# An antibody against a Desulfuromonas response regulator

The binder covered a surface of helices, loops and a short stretch of strand on a two-component system response regulator from Desulfuromonas sp., possibly a single domain of that protein. Exposed isoleucines and leucines lay there among charged and polar side chains. The binder was an antibody Fv, and residues are numbered sequentially along each chain shown, not by an antibody scheme.

Target sequence: MERSRWPGMVRQLMAKTVLVVDDSASTRQTVTFVLGRSGYSVVAAIDGIDALRKIAEEPIDLIVTEVNMPNLSGVDFVEEVRKSEGCVDIPVIVLTIENDQKVRKRMKQLDCADWLEKPLKTESLLSSVESALANSGGKH

Starting antibody: VH: QVQLQQSDAELVKPGASVKISCKASGYLVDYYNMHWVKQKPEQGLEWIGYISLRKGDTKYNEKFKGKATLTADKSSSTAYMQLNSLTSEDSAVYFCKMNSSEYWGQGTTLTVSS VL: DIVMTQSQKFMSTSLGNRVSVTCKASQNVNDKVAWFQQKPGQSPKTLIYSADYRLSGVPDRFTGSGSGTDFTLTINNVQSEDLAEYFCQQHNSYPYTFGGGTKLEIK

Predicted structure:
Amino acid sequence: MERSRWPGMVRQLMAKTVLVVDDSASTRQTVTFVLGRSGYSVVAAIDGIDALRKIAEEPIDLIVTEVNMPNLSGVDFVEEVRKSEGCVDIPVIVLTIENDQKVRKRMKQLDCADWLEKPLKTESLLSSVESALANSGGKH
Amino acid sequence: QVQLQQSDAELVKPGASVKISCKASGYLVDYYNMHWVKQKPEQGLEWIGYISLRKGDTKYNEKFKGKATLTADKSSSTAYMQLNSLTSEDSAVYFCKMNSSEYWGQGTTLTVSS
Amino acid sequence: DIVMTQSQKFMSTSLGNRVSVTCKASQNVNDKVAWFQQKPGQSPKTLIYSADYRLSGVPDRFTGSGSGTDFTLTINNVQSEDLAEYFCQQHNSYPYTFGGGTKLEIK
């Protein structure tokens, strides 16, 4: 099957940007590596405030966030994302060691697409990201 | 863009109290925890504690409990540190700062002298 | 309390060189170490947070690395404005604690 006469430009225009929000260097690095190898553009933030700043600076298609972070927690961060007109519908995946059911229920009420437990499993992350992006793309 | 403006230097007598302010201005400032740090010329830096500007929650270094009291006025985005029962060991420069960011106040010099 | 040790109190280097400032924690602090620069008569400035996260406005010749107990701030291509004292801080456990500082001189 013949490729489009602009194959590189088409792939570039369809690249999705994922924001990873975690105060752990190892998590930011691992998520960046895993998603980067699969063709995603990855932006990193160290807490919820830094994440809000990154969202204001560039388009973000999906968020992967921890819960327990300094300054603005993952719950508070997602609450702010859901209030903001330009980003209220961005899919959010939680990636955490947190197991408090009240926190998990709150994140579900905030329309988080998935809850992934650490330690990170590559296949779970990739599957969750693909599913969340596919579901958000269907609503216009 | 974010600025932390601290109150002026203080010269006080032993046994007195002082209240140092730190006013935050800029984008998202109320979401930061405001930390306080003591610096003496020969002893380096010591962490005193923090207060959440949004929630009012505090955390103290046990070394400073009873010495320092942290408060905040959310409506003006201003944090305060009161230091009680001052001695010459309290003479230092005191900084406010926002963690996970580059924002530090300019410092408030406290001199406790007879 | 977690003790943060900067074993080199003074360091000398020449312009353009690479220098490494080290910091050792008395127990595991994961990757929760920050680095600060303080020039004479000035407030500290945060360079690095969470071991390797360079803050906005910090030149890319500053890099942080390490995890667990051993942490390094590396300054590549040292410039004259890098004359300062450098402090590490752990932010893993309360109370947060600072290293004693390393003064960088440029010959």

All structures and binding effects here were computed, and only experiments could confirm them. Each trial was made on, and compared with, the best design so far, called the current lead.

## 1. Heavy-chain S100N

The heavy-chain S100N replacement, in CDR-H3, was predicted to improve binding. Serine had hydrogen-bonded to target Asp47 and Asn71, whereas asparagine packed against target Ile46. Light-chain Asp31 also lost its hydrogen bond to target Ser24. Reaching the exposed isoleucine may have outweighed these polar losses. This variant became the current lead.

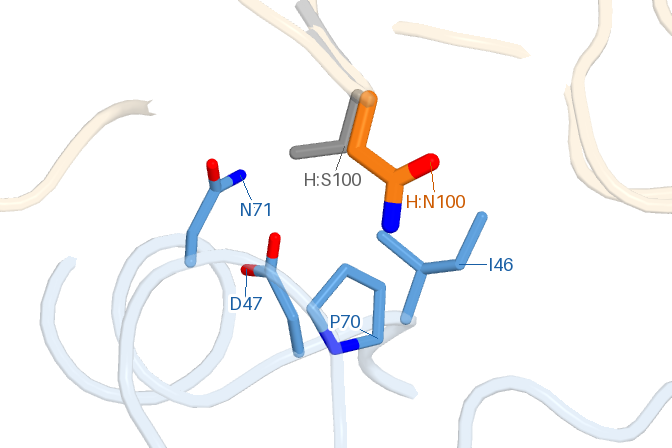
Heavy-chain S100N is shown with the old side chain in gray, the new one in orange, and target Ile46, Asp47, Pro70 and Asn71 in blue. Only one of the repeated predictions is pictured each time, with dashes for its possible hydrogen bonds; the text goes by what most predictions agree on, which may be fewer bonds.

## 2. Heavy-chain L28Y with light-chain D31S, Y49W and Y53H

Together, heavy-chain L28Y and light-chain D31S, Y49W and Y53H were strongly disfavored by the calculation. No reliable complex emerged. In the current lead, heavy-chain Leu28 rested on target Leu52, light-chain Asp31 hydrogen-bonded to the backbone of target Ala25 and Ser26, and light-chain Tyr49 grazed target Ile46. Light-chain Tyr53 lay against target Arg28, Ala44, Ile46 and Asp50. With all these positions changed, no single replacement could be blamed, and none was kept.

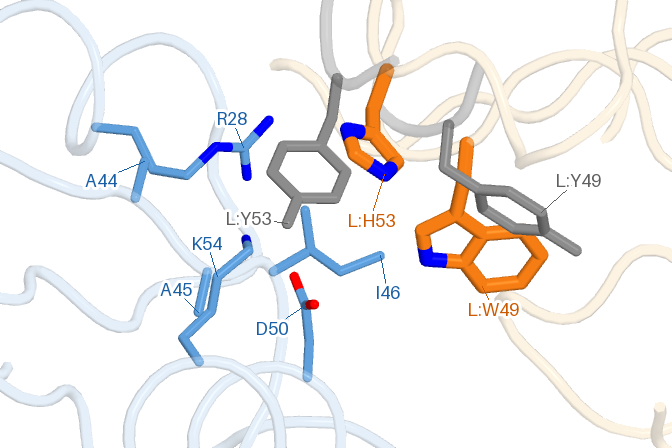
Light-chain Y53H and Y49W are shown near target Arg28, Ile46, Asp50 and Lys54.

## 3. Heavy-chain K55Y

For heavy-chain K55Y, in CDR-H2, the predicted effect was strongly negative. The lysine had made no persistent target contact in this lead, yet the tyrosine variant could not be placed with confidence. The contacts did not explain this, and the lysine stayed.

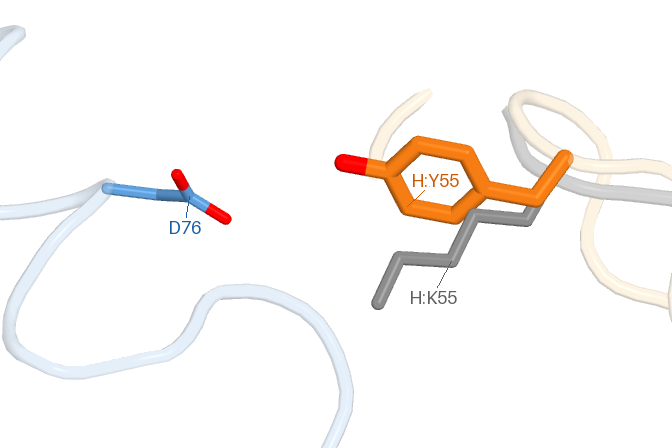
Heavy-chain K55Y is overlaid on the earlier design's pose beside target Asp76.

## 4. Heavy-chain N99T with light-chain Y49R, Y53N and S56T

Combining heavy-chain N99T with light-chain Y49R, Y53N and S56T was expected to reduce affinity sharply. Heavy-chain Asn99 had formed a backbone hydrogen bond with target Asn71, while light-chain Tyr49 and Ser56 only brushed target Ile46 and Arg53, respectively. Light-chain Tyr53 again had the most to lose, including hydrogen bonds to target Asp50, Lys54 and the Ala44 backbone. It was a plausible cause, but the variant's position was too uncertain to inspect, and the set was dropped.

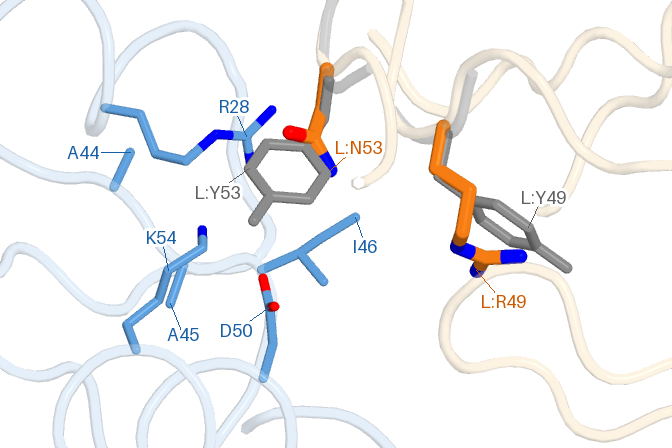
Light-chain Y53N and Y49R are overlaid on the earlier pose near target Arg28, Ile46 and Asp50.

## 5. Heavy-chain Y27W

Heavy-chain Y27W, in CDR-H1, left predicted binding essentially unchanged. The tyrosine had no lasting contact, but the larger tryptophan reached target Arg53 and Ala56, and heavy-chain Tyr32 gained a hydrogen bond to that arginine. These additions brought no clear benefit, so the current lead stood.

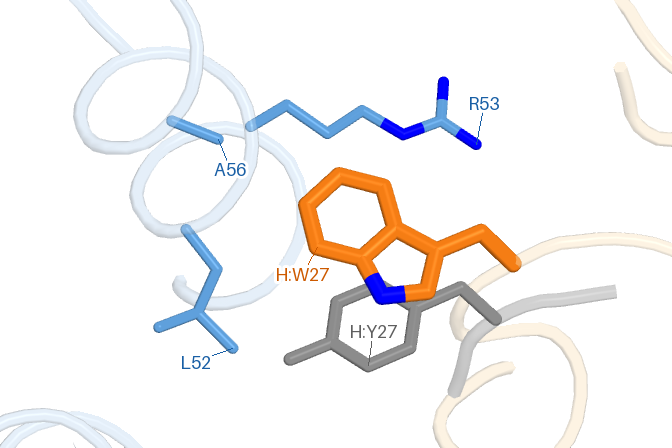
Heavy-chain Y27W is shown beside target Leu52, Arg53 and Ala56.

## 6. Heavy-chain N33Q and N99H

The pair of heavy-chain replacements N33Q and N99H was expected to enhance affinity. Both positions, in CDR-H1 and CDR-H3, kept their backbone hydrogen bonds with target Asn71, and the histidine added packing against target Pro70. A flat ring is a good partner for proline and may have helped, although neither replacement was tested alone. Both were carried forward.

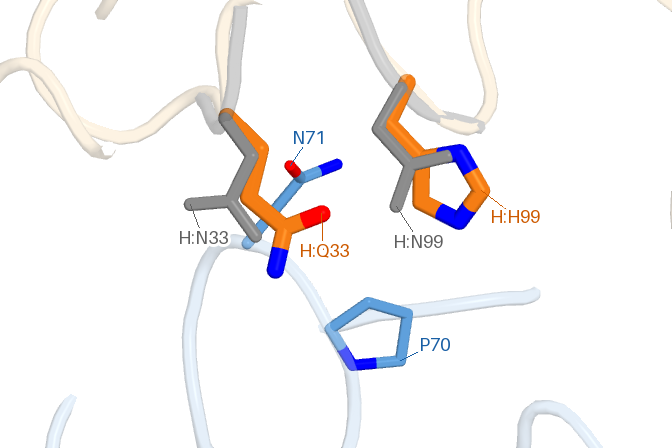
Heavy-chain N99H and N33Q are shown with target Pro70 and Asn71.

## 7. Heavy-chain K55Y

On the updated lead, the predicted effect of heavy-chain K55Y was neutral. Lysine had made only glancing contact with target Asp76. Tyrosine packed against that residue and hydrogen-bonded to it and to the backbone of target Ser73. It was not adopted, but the contrast with trial 3 suggested that its effect depended on the rest of the antibody.

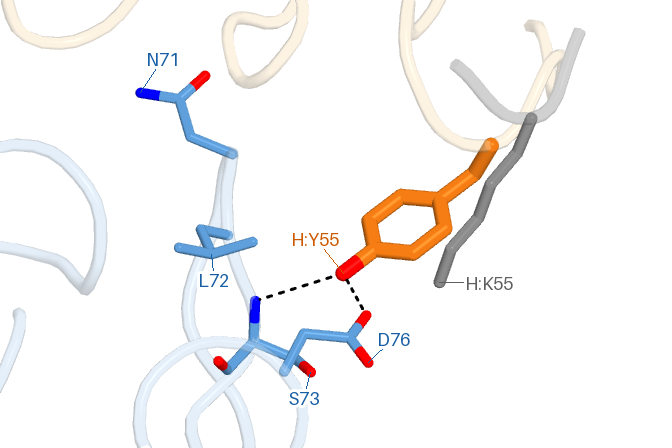
Heavy-chain K55Y is shown near target Asn71, Leu72, Ser73 and Asp76.

## 8. Light-chain Y53I

Light-chain Y53I, in CDR-L2, was predicted to impair binding severely. The tyrosine had packed against target Arg28, Ala45, Ile46 and Asp50 while hydrogen-bonding to Asp50, Lys54 and the Ala44 backbone. With isoleucine, no dependable binding arrangement was found. A shorter, branched side chain without a hydroxyl probably could not supply that mixture of packing and polar contacts, and tyrosine was retained.

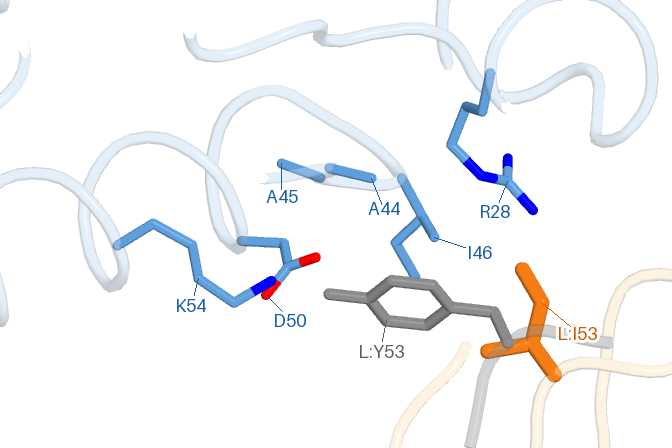
Light-chain Y53I is shown among target Arg28, Ala44, Ile46, Asp50 and Lys54.

## 9. Heavy-chain Y32D and H99V with light-chain D31K and Y53K

Heavy-chain Y32D and H99V, made with light-chain D31K and Y53K, were heavily disfavored by the calculation. The set removed the rings that had met target Ile49 and Pro70, altered the light-chain contact with target Ser24 and Ala25, and again took away light-chain Tyr53. The resulting model was too uncertain to show new contacts. Losing that tyrosine might have been enough, given trial 8, but the causes could not be separated. Nothing was carried forward.

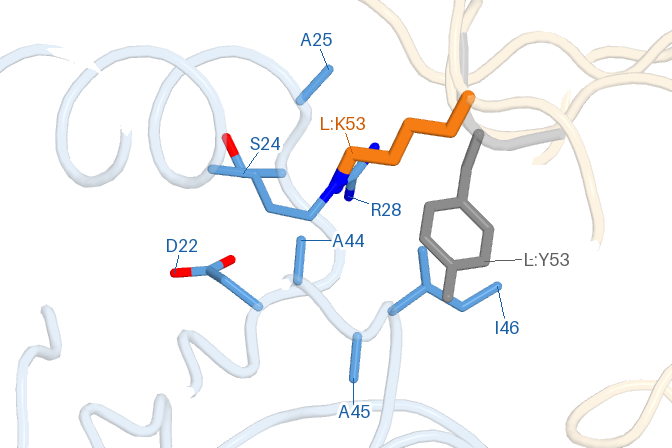
Light-chain Y53K is overlaid on the earlier pose near target Asp22, Ser24, Arg28 and Ile46.

## 10. Light-chain S50E

The light-chain S50E replacement, in CDR-L2, was expected to reduce affinity greatly. Serine had hydrogen-bonded to the backbone of target Asp23, whereas glutamate only skimmed target Asp23, Ala25 and Arg28. Light-chain Asp31 and Lys32 also lost their packing against target Ser24 and Asp23, respectively. A longer, negatively charged side chain beside an aspartate may have pushed this edge of the interface apart. Serine stayed.

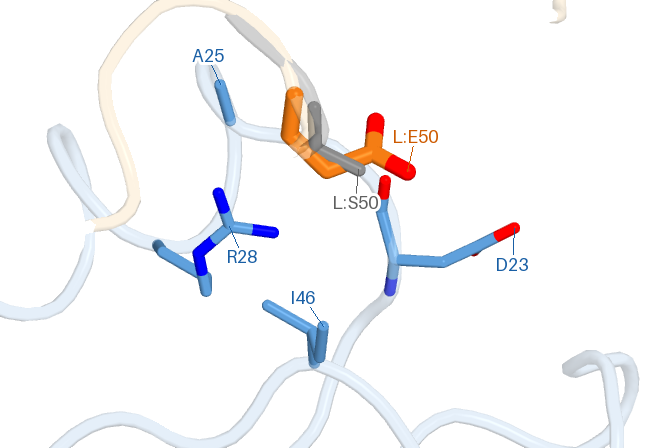
Light-chain S50E is shown with target Asp23, Ala25, Arg28 and Ile46.

## 11. Heavy-chain Y32F

The calculation neither favored nor disfavored heavy-chain Y32F, in CDR-H1. Phenylalanine packed against target Ile49 just as tyrosine had, suggesting that the hydroxyl contributed little in this lead. The replacement was not taken up.

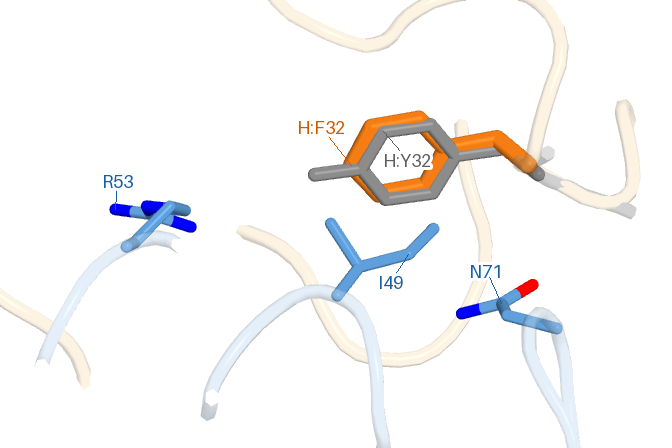
Heavy-chain Y32F is shown near target Ile49, Arg53 and Asn71.

## 12. Light-chain Y53H

On its own, light-chain Y53H was predicted to impair binding. Histidine preserved the packing against target Ile46 and the hydrogen bond to Asp50, but lost tyrosine's contacts with target Arg28, Ala44, Ala45 and Lys54. The predicted penalty was milder than with isoleucine, perhaps because a small polar ring could do part of tyrosine's job. The current lead was unchanged.

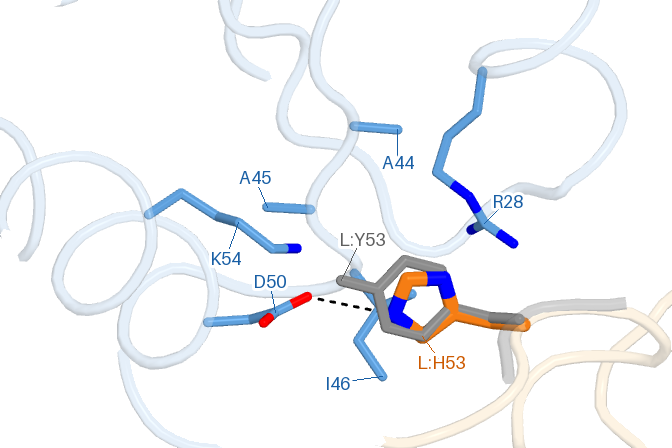
Light-chain Y53H is shown among target Arg28, Ala45, Ile46, Asp50 and Lys54.

## 13. Heavy-chain Y31F, K55S, H99S and N100T

For heavy-chain Y31F, K55S, H99S and N100T together, the predicted effect was large and negative. Heavy-chain Tyr31 had packed against target Ile49, Leu72 and Glu80 and hydrogen-bonded to the glutamate, while heavy-chain Lys55 scarcely reached target Asp76. Heavy-chain His99 and Asn100 had covered target Pro70 and Ile46, with the asparagine by now also hydrogen-bonding to Asp47. Changing both CDR-H3 residues may have been costly, but no trustworthy complex was available to check this. The set was discarded.

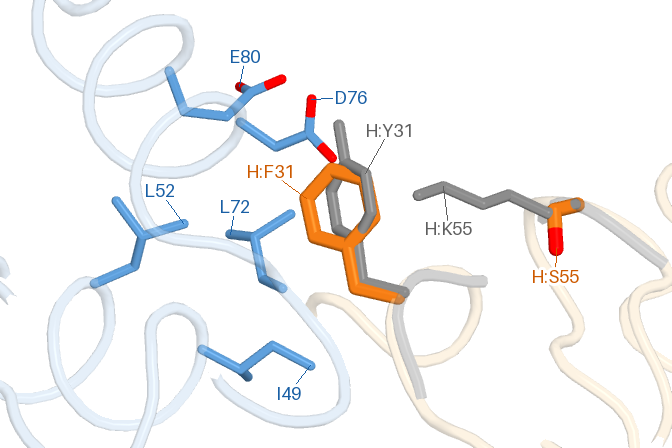
Heavy-chain Y31F and K55S are overlaid on the earlier pose near target Ile49, Leu72, Asp76 and Glu80.

## 14. Heavy-chain Y27W

Tried on the lead carrying heavy-chain Gln33 and His99, heavy-chain Y27W was favored by the calculation. Tryptophan again lay against target Arg53 and Ala56, where tyrosine had made no stable contact. Its broad ring could cover the alanine and the arginine's hydrocarbon stem, though these same contacts did not explain the difference from trial 5. This variant became the current lead.

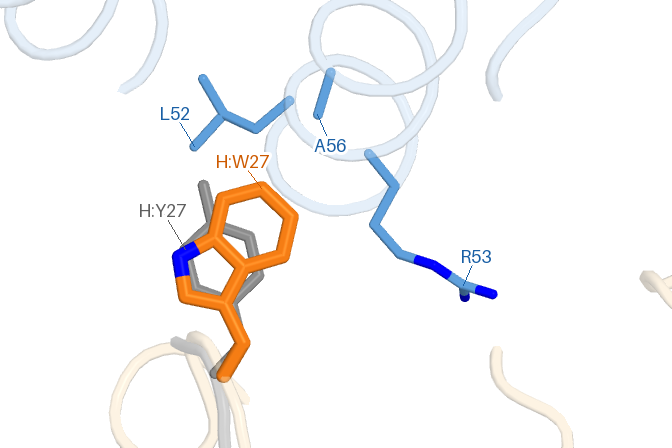
Heavy-chain Y27W is drawn next to target Leu52, Arg53 and Ala56.

## 15. Heavy-chain Y31F, R54Y and K55Y with light-chain A51L

Heavy-chain Y31F, R54Y and K55Y, joined by light-chain A51L, were predicted to improve binding. Heavy-chain Phe31 gave up the hydrogen bond to target Glu80 but extended its packing to Leu52. Heavy-chain Arg54 and Lys55 had both formed salt bridges with target Asp76 in the preceding lead. In their place, Tyr54 packed against target Leu72, and Tyr55 leaned on Asp76 and hydrogen-bonded to it and Ser73. Light-chain Leu51 reached target Ala25, which the original alanine had not steadily touched.

Elsewhere, heavy-chain Trp27 and Leu28 gained contacts with target Arg53, and light-chain Ser50 hydrogen-bonded to target Arg28. Heavy-chain Glu102 lost a salt bridge with target Arg53, and light-chain Asp31 let go of target Ala25. Broader packing may have outweighed the lost salt bridges, which often contribute little when exposed to water. No replacement could be credited alone, and all were kept.

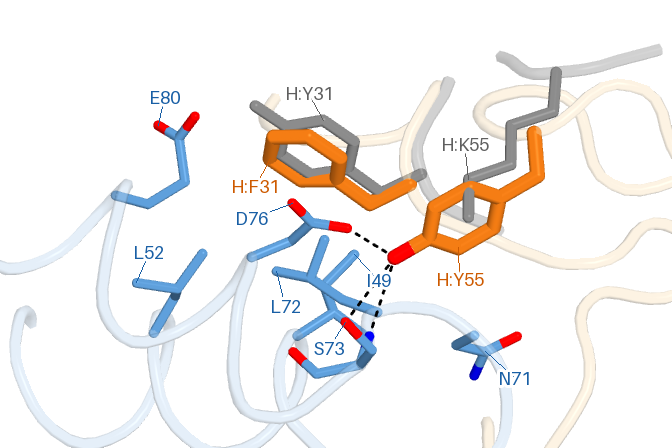
Heavy-chain Y31F and K55Y are shown with target Ile49, Leu52, Leu72, Ser73, Asp76 and Glu80.

## 16. Heavy-chain N100Q

Heavy-chain N100Q made little difference to expected affinity. Glutamine kept asparagine's packing against target Ile46 and its hydrogen bond to Asp47, and also reached target Pro70. Either amide seemed to serve, and asparagine remained.

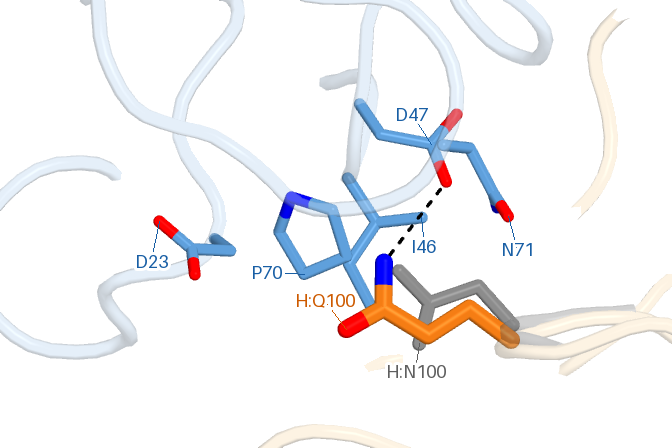
Heavy-chain N100Q is shown near target Ile46, Asp47, Pro70 and Asn71.

## What this target wants from a binder

The best design overall came from trial 15. It carried heavy-chain Y27W, Y31F, N33Q, R54Y, K55Y, N99H and S100N, plus light-chain A51L. Its interface was modelled with confidence, and its predicted binding was far better than that of the starting antibody.

Final antibody: VH: QVQLQQSDAELVKPGASVKISCKASGWLVDFYQMHWVKQKPEQGLEWIGYISLYYGDTKYNEKFKGKATLTADKSSSTAYMQLNSLTSEDSAVYFCKMHNSEYWGQGTTLTVSS VL: DIVMTQSQKFMSTSLGNRVSVTCKASQNVNDKVAWFQQKPGQSPKTLIYSLDYRLSGVPDRFTGSGSGTDFTLTINNVQSEDLAEYFCQQHNSYPYTFGGGTKLEIK

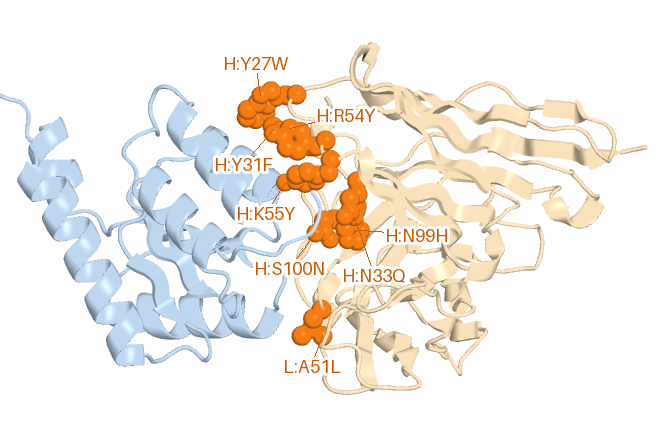
The whole final complex is shown with the target in pale blue, the binder in pale orange, and side chains that differ from the start as orange spheres.

On the light chain, the predictions favored keeping Tyr53, whose ring and hydroxyl suited the mixed surface around target Arg28, Ile46, Asp50 and Lys54. They also favored the small Ser50 beside target Asp23. Light-chain Lys32 and Asp52 paired with target Asp23 and Arg28, although neither was varied.

On the heavy chain, the predictions favored an amide at position 100 against target Ile46 and Asp47, and tryptophan at 27 over Arg53 and Ala56. Either tyrosine or phenylalanine served at 32, against target Ile49. Heavy-chain Gln33 and His99 were favored as a pair around target Pro70 and Asn71. Aromatic rings at heavy-chain 31, 54 and 55, spanning target Ile49, Leu52, Leu72 and Asp76, were favored only as a group with light-chain Leu51.

The calculations argued against replacing light-chain Tyr53, placing glutamate at light-chain 50, or changing several established contacts in a set that strips away their rings. They also cautioned against assuming that a replacement keeps its predicted effect from one lead to the next.